User: The target is methylated-DNA--[protein]-cysteine S-methyltransferase.

Target sequence: MALTEFQQLVYEKTQEIPRGMVSTYKEIAAAIGRPKAVRAVGSALNKNPTPIAVPCHRVVRSDLSLGGFSKGVEMKKRLLESEGVIIVGNRVKARVYRF

Starting nanobody, numbered sequentially along the chain: QVQLQESGGGLVQAGGSLRLSCAASERNIYLPTSGWFRQGPGKEREFAAAISGVRGTTYYADSVKGRFTISRDNDKNTVYLQMNSLKPDDTAVYYCAAQIFYSRDGYRDEELYDYWGQGTQVTVSS

Predicted complex (target, then binder):
Amino acid sequence: MALTEFQQLVYEKTQEIPRGMVSTYKEIAAAIGRPKAVRAVGSALNKNPTPIAVPCHRVVRSDLSLGGFSKGVEMKKRLLESEGVIIVGNRVKARVYRF
Amino acid sequence: QVQLQESGGGLVQAGGSLRLSCAASERNIYLPTSGWFRQGPGKEREFAAAISGVRGTTYYADSVKGRFTISRDNDKNTVYLQMNSLKPDDTAVYYCAAQIFYSRDGYRDEELYDYWGQGTQVTVSS
């Protein structure tokens, strides 16, 4: 099953997020010119065929809560912490990377 | 693991045309950049062409500009190289390659390509 253009837009933008930073589903939706498609961005990231290379673990909710991850929220937390991101409870303590 | 398979190589007279294809074994894979490199007899492998990003921006080595056209069919995960006005100097093994990480400026850097085909011979006779 081939990737859709929407999925590719999401993955391309997600790869811009530097190690040690996060961005949000809302910021990605806006950056790809689809600001109302926040849920669709989340779905595309959940279907990410190449985690780590497309760093969907660096995408969090606008309130800085972790959100979902295809390999589970605990793995998302561990990946972010290994990149130097501080997490308290279910929320990251980081500035949001803007595109 | 993705495998890339080239096809369409062969022997052609100078001035002729060939179309190379490169198919990826997996369709559900994110390959933001695909490219063609070539290695002529006694030469180092060199960049020929790339297609990158969702917009499909194309890049060419100066030696092939205006004669070669790279294109992509995302539904088939297949990349094409249309080679027109072929010259004996175009004789080479042509390799397709793909990157799993998007880099705006890394399209000509061999080291940034994660998957490589086995190569297909193109021979241009006079």
């Amino acid at each position: 099953m081939a990737l859709t253009e929407f999925q590719q837009l999401v993955y391309e933008k997600t790869q811009e997020i530097p190690r040690g930073m996060v961005s949000t589903y809302k910021e990605i939706a806006a950056a790809i010119g689809r600001p109302k498609a926040v849920r669709a961005v989340g779905s595309a990231l959940n279907k990410n065929p190449t985690p780590i290379a497309v760093p969907c673990h660096r995408v969090v909710r606008s309130d800085l809560s972790l959100g979902g991850f295809s390999k589970g929220v605990e793995m998302k937390k561990r990946l972010l912490e290994s990149e130097g991101v501080i997490i308290v409870g279910n929320r990251v303590k980081a500035r949001v990377y803007r595109f | 693991q993705v495998q890339l398979q080239e096809s369409g190589g062969g022997l052609v007279q100078a001035g002729g045309s060939l179309r190379l294809s490169c198919a990826a074994s997996e369709r559900n894979i994110y390959l933001p950049t695909s490219g063609w490199f070539r290695q002529g007899p006694g030469k180092e492998r060199e960049f020929a062409a790339a297609i990158s990003g969702v917009r499909g921006t194309t890049y060419y080595a100066d030696s092939v500009k205006g004669r070669f056209t790279i294109s992509r069919d995302n539904d088939k995960n297949t990349v094409y190289l249309q080679m027109n006005s072929l010259k004996p100097d175009d004789t080479a093994v042509y390799y397709c390659a793909a990157q799993i990480f998007y880099s705006r400026d890394g399209y000509r850097d061999e080291e940034l390509y994660d998957y490589w085909g086995q190569g297909t011979q193109v021979t241009v006779s006079s």

Expert: All structures and binding effects here are computed, not measured.

User: What does p.Ile29Trp do in the nanobody's CDR1?

Expert: Ile29 only grazes the target's Leu3, Pro49 and Thr50. The candidate is predicted to bind more weakly than the starting design, which remains the reference. It has no reliable pose, so whether the bulkier ring fits is unclear.

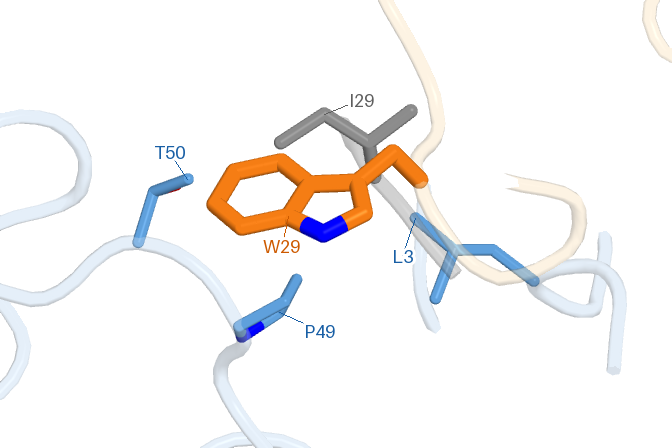
The mutation p.Ile29Trp is overlaid on the reference pose near Leu3, Pro49 and Thr50, with the old side chain gray, the new one orange and target residues blue. Each close-up shows one of several predicted models, with close polar atoms joined by dashes; a bond that most other predictions lack is treated as absent in the text.

User: And p.Ile29Trp/p.Tyr102Ala?

Expert: This also changes CDR3, where Tyr102 rests against the target's Glu12 and hydrogen-bonds through its backbone to Gln15. The pair scores below the reference, again without a dependable pose. Since Trp29 alone is already unfavorable, the effect of removing the tyrosine ring is uncertain.

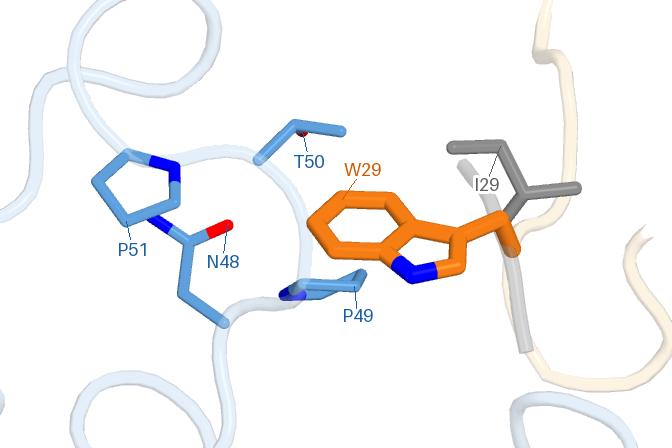
Here p.Ile29Trp is overlaid on the reference pose beside target Asn48, Pro49, Thr50 and Pro51.

User: What about p.Ile29Trp/p.Ser52Lys?

Expert: Ser52, in CDR2, has no stable contact with the target. This candidate is predicted to bind more tightly and becomes the reference. Trp29 now lies against the target's Pro49 and Thr50, and binder Ile100 also reaches Thr50. Binder Tyr30 settles against Glu12, hydrogen-bonding to its side chain instead of its backbone, but leaves target Val54, while Tyr102 loses Glu12.

Tryptophan's flat ring is a natural partner for proline, yet it pays off here only with Lys52. The lysine makes no stable contact itself, so it may act indirectly, perhaps on loop shape.

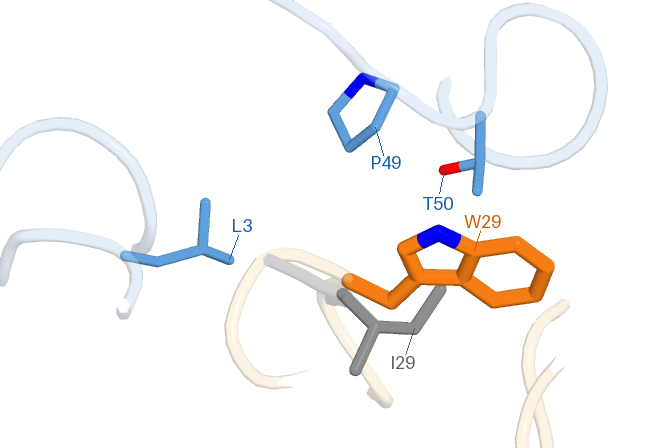
The p.Ile29Trp site is shown with target Leu3, Pro49 and Thr50.

User: How does p.Asn28Val/p.Ile100Thr compare?

Expert: In CDR1, Asn28 leans on the target's Pro49. In CDR3, Ile100 covers Thr50 and Ala53 and makes a backbone hydrogen bond to Gln15. Together the mutations are predicted to be very harmful, and no convincing pose emerges. Small, polar threonine may cover that patch poorly, but Val28 could also be responsible.

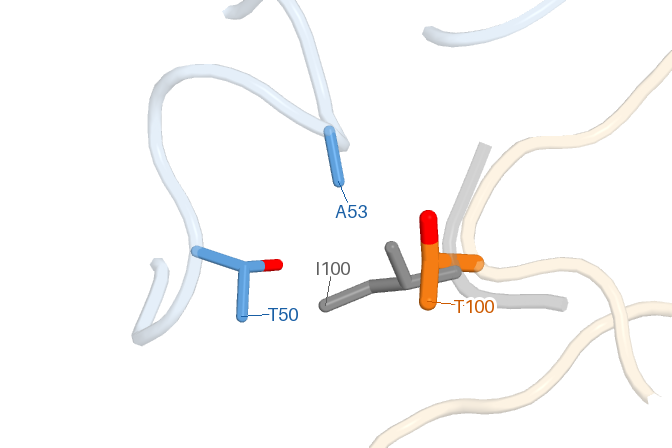
This view shows p.Ile100Thr with target Thr50 and Ala53.

User: What happens with p.Asn28Asp/p.Tyr30Glu?

Expert: Asn28 touches target Pro49, while Tyr30 spreads across Leu3, Gln8, Tyr11, Glu12 and Gln15 and hydrogen-bonds to Glu12. The candidate scores far below the reference, with its placement uncertain. Losing the ring and adding negative charge near Glu12 are plausible costs, though the two mutations cannot be separated here.

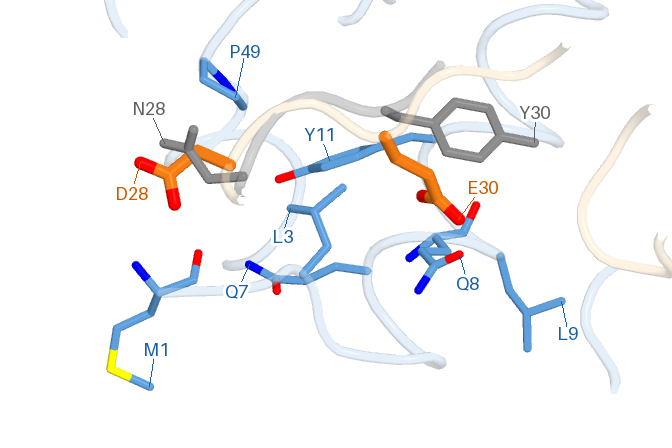
Both p.Asn28Asp and p.Tyr30Glu are overlaid on the reference pose near target Met1, Leu3, Gln8, Tyr11 and Pro49.

User: And p.Trp29Tyr/p.Tyr102Leu?

Expert: Trp29 sits on the target's Pro49 and Thr50, and Tyr102 on Gln15. Much weaker binding is predicted, with no trustworthy pose. Both side chains shrink, which might cost contact surface, but neither can be singled out.

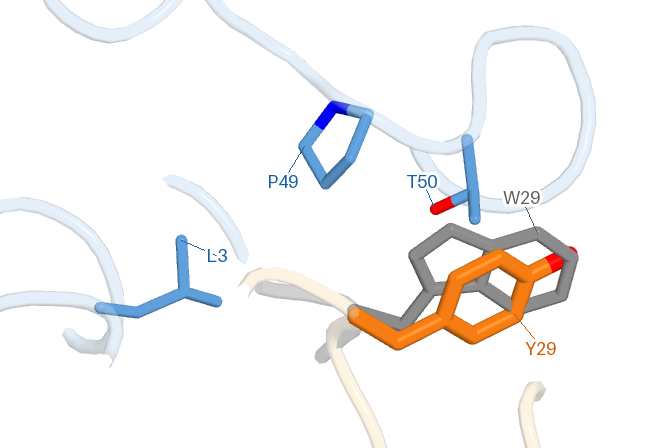
The p.Trp29Tyr site appears beside target Leu3, Pro49 and Thr50.

User: What does p.Pro32Thr do?

Expert: Pro32, in CDR1, just brushes the target's Gln15. Replacing it is predicted to be very harmful and leaves the pose unresolved. So light a contact hardly explains this. Proline restricts the backbone, so it may hold the loop in shape.

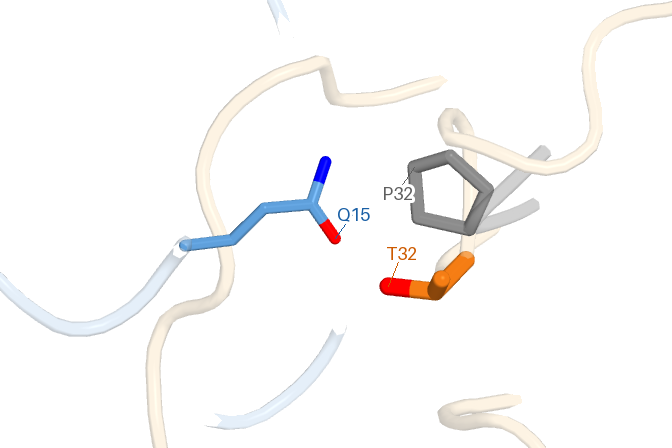
Here p.Pro32Thr is shown with target Gln15.

User: How about p.Asn28Asp alone?

Expert: Asn28 rests on target Pro49. The candidate is predicted to bind much more weakly, and its position on the target is unclear. Aspartate has nearly the same shape as asparagine, so its charge or altered hydrogen bonding probably disagrees with this version of the loop.

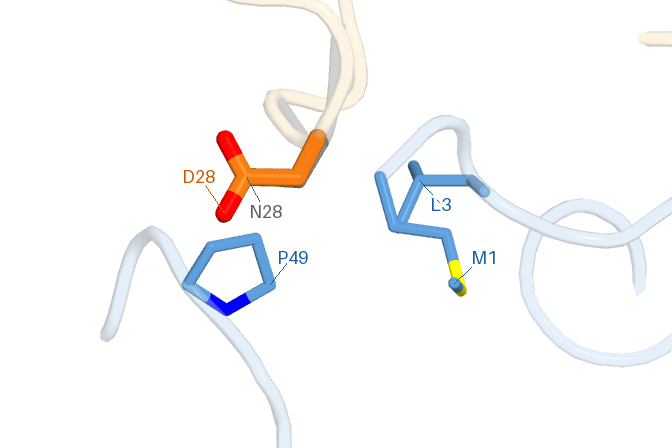
The mutation p.Asn28Asp is drawn with target Met1, Leu3 and Pro49.

User: What about p.Tyr30Leu?

Expert: Tyr30 spans the target from Leu3 to the helical Gln8, Tyr11, Glu12 and Gln15. Leucine scores far below it and yields no reliable pose. It offers neither a broad ring nor a side-chain hydrogen bond, suggesting that hydrophobicity alone is not enough here.

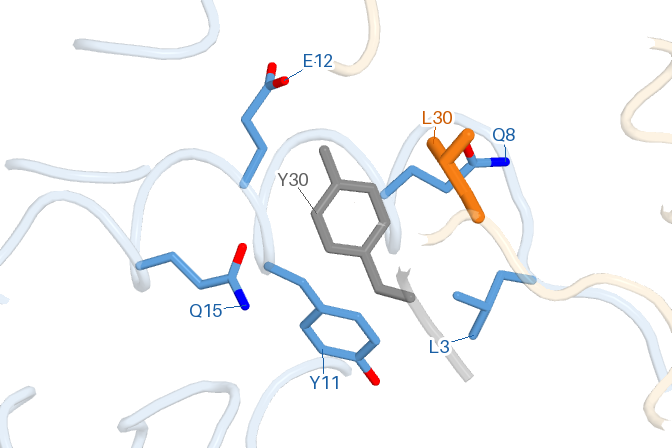
This overlay on the reference pose shows p.Tyr30Leu with target Leu3, Gln8, Tyr11, Glu12 and Gln15.

User: And p.Ile100Val?

Expert: Ile100 fits against the target's Thr50 and Ala53, with its backbone bonded to Gln15. The mutation is predicted to be very harmful, and the complex is poorly defined. Valine is only one carbon smaller, so the side chain may need its full reach to cover this patch.

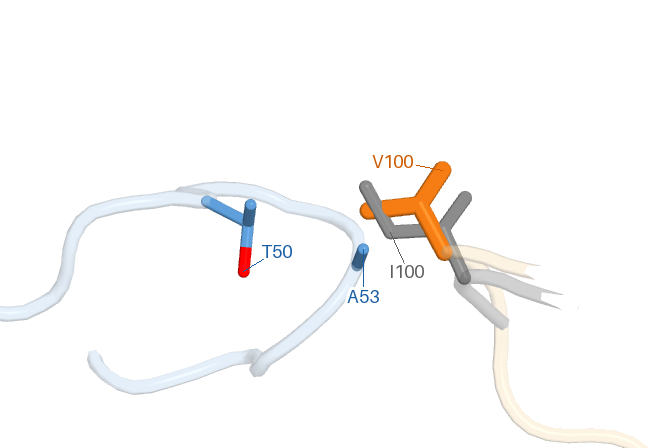
The p.Ile100Val site is shown next to target Thr50 and Ala53.

User: How does p.Arg27Asp fare?

Expert: Arg27, in CDR1, skims Met1, Ala2 and Leu3 at the target's N-terminus. Predicted binding is much weaker, without a dependable pose. Those faint contacts do not account for it, though reversing the charge might disturb the loop or its approach to the target.

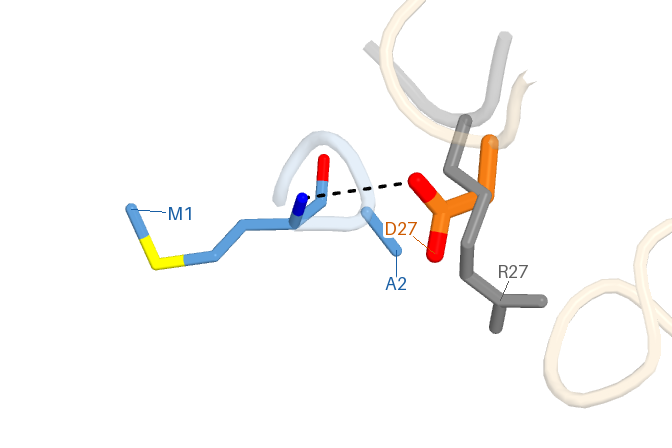
Here p.Arg27Asp appears with target Met1 and Ala2.

User: What about p.Val54Met/p.Tyr102Ala?

Expert: The binder's Val54, in CDR2, nestles against target Gln8, Leu9 and Glu12 and makes a backbone hydrogen bond to Glu12. Tyr102 lies on Gln15. The pair scores far below the reference and cannot be placed with confidence. Longer methionine might crowd the helix, or alanine might leave Gln15 uncovered.

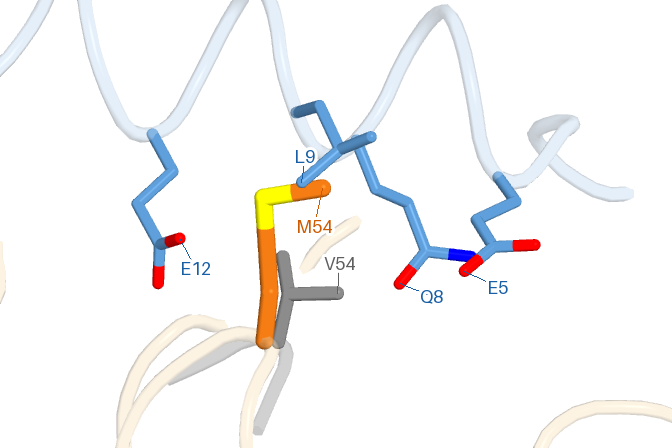
The binder's p.Val54Met is overlaid on the reference pose beside target Glu5, Gln8, Leu9 and Glu12.

User: What does p.Gly53Lys do?

Expert: Gly53, in CDR2, makes only glancing contact with target Glu12. The candidate is predicted to bind far more weakly and has no settled pose. Although lysine could in principle pair with the glutamate, there may be no room for it, or the loop may need glycine's flexibility.

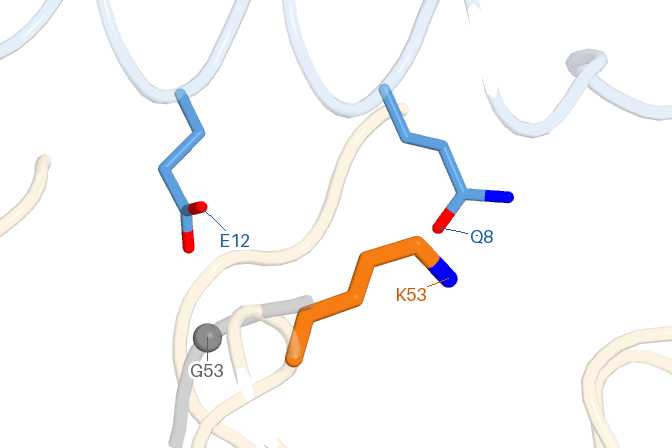
This overlay on the reference pose places p.Gly53Lys near target Gln8 and Glu12.

User: And p.Ile100Leu?

Expert: Ile100 contacts the target's Thr50, Ala53 and Gln15. The swap is predicted to be harmless, scoring about level with the reference, which keeps isoleucine. Leu100 preserves both the packing and the backbone hydrogen bond. Set beside valine, this suggests that hydrophobic size matters more than where the chain branches.

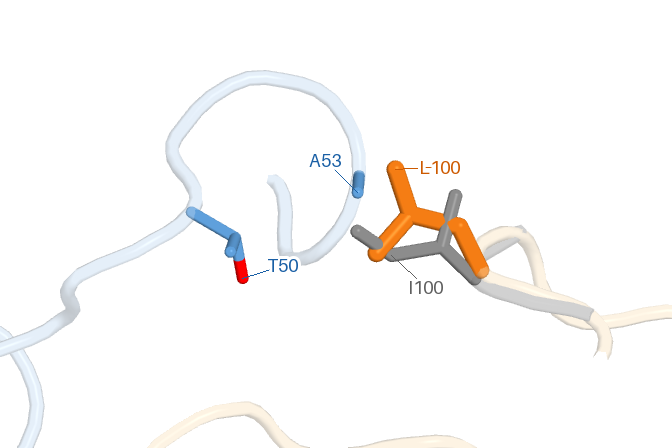
The mutation p.Ile100Leu is drawn with target Thr50 and Ala53.

User: What happens with p.Asp114Asn?

Expert: Asp114, in CDR3, has no lasting contact with the target. The candidate scores above the reference and replaces it, so Asn114 joins Trp29 and Lys52. Asn114 makes no lasting contact either, so the interface does not explain the gain. Removing a negative charge might affect the loop's shape or long-range electrostatics.

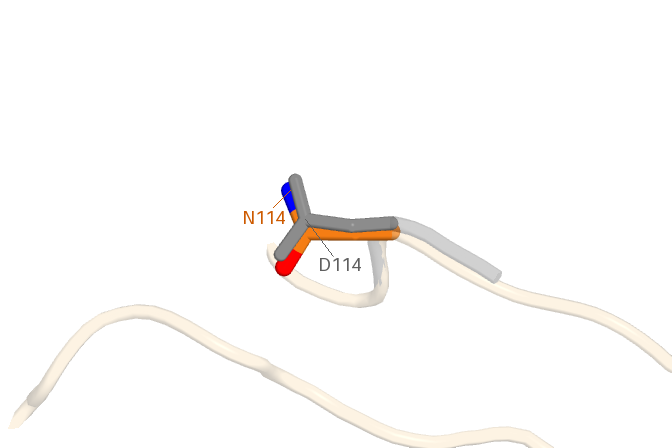
The p.Asp114Asn site is shown, with no target residue close enough to draw.

User: How about p.Pro32Thr/p.Phe101Val?

Expert: Pro32 lightly touches target Gln15, and Phe101, in CDR3, rests on target Ala53. The combination is predicted to be very harmful, with no credible pose. Thr32 alone was strongly unfavorable in the previous reference, so this reveals little about the phenylalanine.

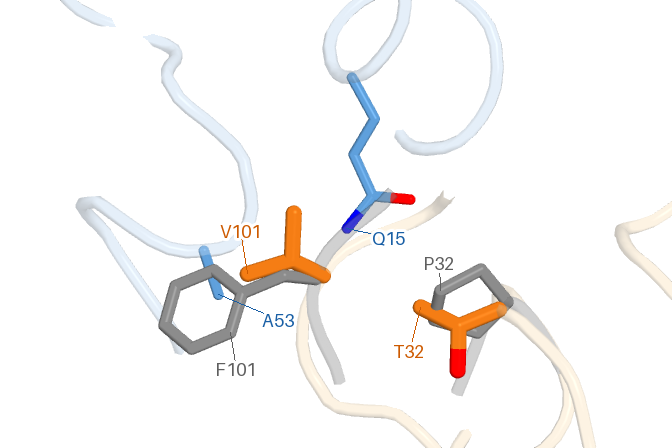
Both p.Pro32Thr and p.Phe101Val are overlaid on the reference pose with target Gln15 and Ala53.

User: What about p.Asn28Asp/p.Trp29Ile?

Expert: In this reference, Asn28 lies on target Pro49 and Trp29 on Thr50. The pair is predicted to bind about as tightly and is not carried forward. Asp28 grazes Met1, Leu3 and Pro49, while Ile29 keeps the Thr50 contact. The earlier penalty for aspartate thus seems to depend on context: the smaller neighbor, Asn114 or both may make it tolerable.

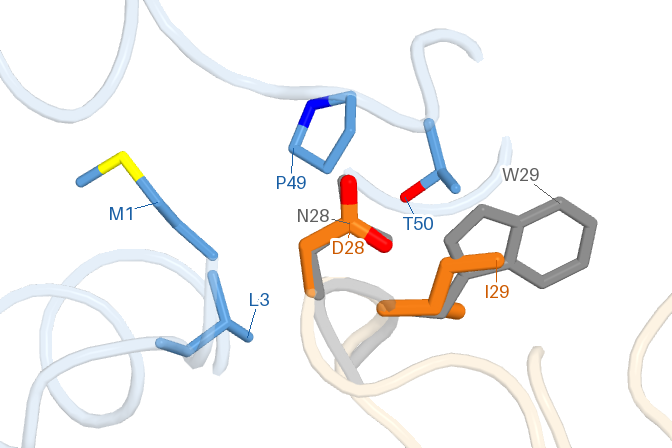
Here p.Asn28Asp and p.Trp29Ile appear with target Met1, Leu3, Pro49 and Thr50.

User: And p.Tyr30Trp?

Expert: Tyr30 lies across the target's Gln8, Tyr11, Glu12 and Gln15, with a hydrogen bond to Glu12. The mutation is predicted to be helpful, and the candidate becomes the reference. Trp30 keeps Gln8, Tyr11 and Glu12, adds the target's Leu3 and Val54, and hydrogen-bonds to Gln15 instead. Binder Tyr102 loses a contact with Glu16. The larger ring probably bridges the helix and nearby hydrophobic residues while retaining a hydrogen-bond donor, which leucine lacks.

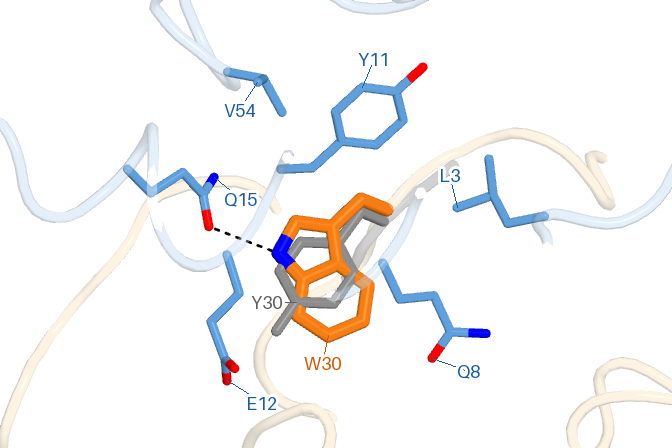
The p.Tyr30Trp site is shown among target Leu3, Gln8, Tyr11, Glu12, Gln15 and Val54.

User: Which design is best overall?

Expert: The one carrying p.Ile29Trp/p.Tyr30Trp/p.Ser52Lys/p.Asp114Asn. It is predicted to bind far more tightly than the starting nanobody, although its modelled interface is only moderately certain.

Its sequence: QVQLQESGGGLVQAGGSLRLSCAASERNWWLPTSGWFRQGPGKEREFAAAIKGVRGTTYYADSVKGRFTISRDNDKNTVYLQMNSLKPDDTAVYYCAAQIFYSRDGYRDEELYNYWGQGTQVTVSS

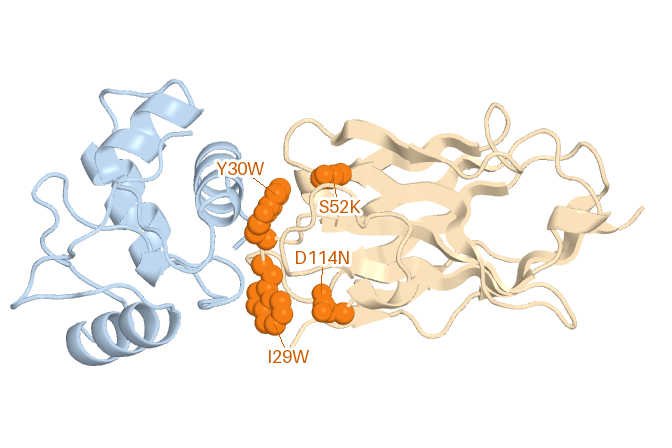
The whole final complex shows the target in pale blue and the binder in pale orange, with side chains that differ from the start as orange spheres.

User: What does this target want from a binder?

Expert: The predictions favor covering the target's helix from Gln8 to Gln15 and the adjacent loop at Pro49, Thr50 and Ala53. Binder position 30 does best with a large aromatic that can donate a hydrogen bond, tryptophan ahead of tyrosine. Position 100 needs a hydrophobic side chain the size of isoleucine or leucine, with its backbone bonded to Gln15.

The binder's Val54 also meets the helix, Phe101 covers Ala53 and Tyr102 covers Gln15, though none is changed in isolation. Asn28 and Trp29 lie on the Pro49 loop, but their preferences depend on the surrounding sequence. Lys52, alongside Trp29, and Asn114 are favored despite making no stable target contact.

The predictions argue against leucine at 30, valine at 100, aspartate at 27 and, in some settings, aspartate at 28. They also favor keeping Pro32 and Gly53, which hardly touch the target but may shape the loops that do.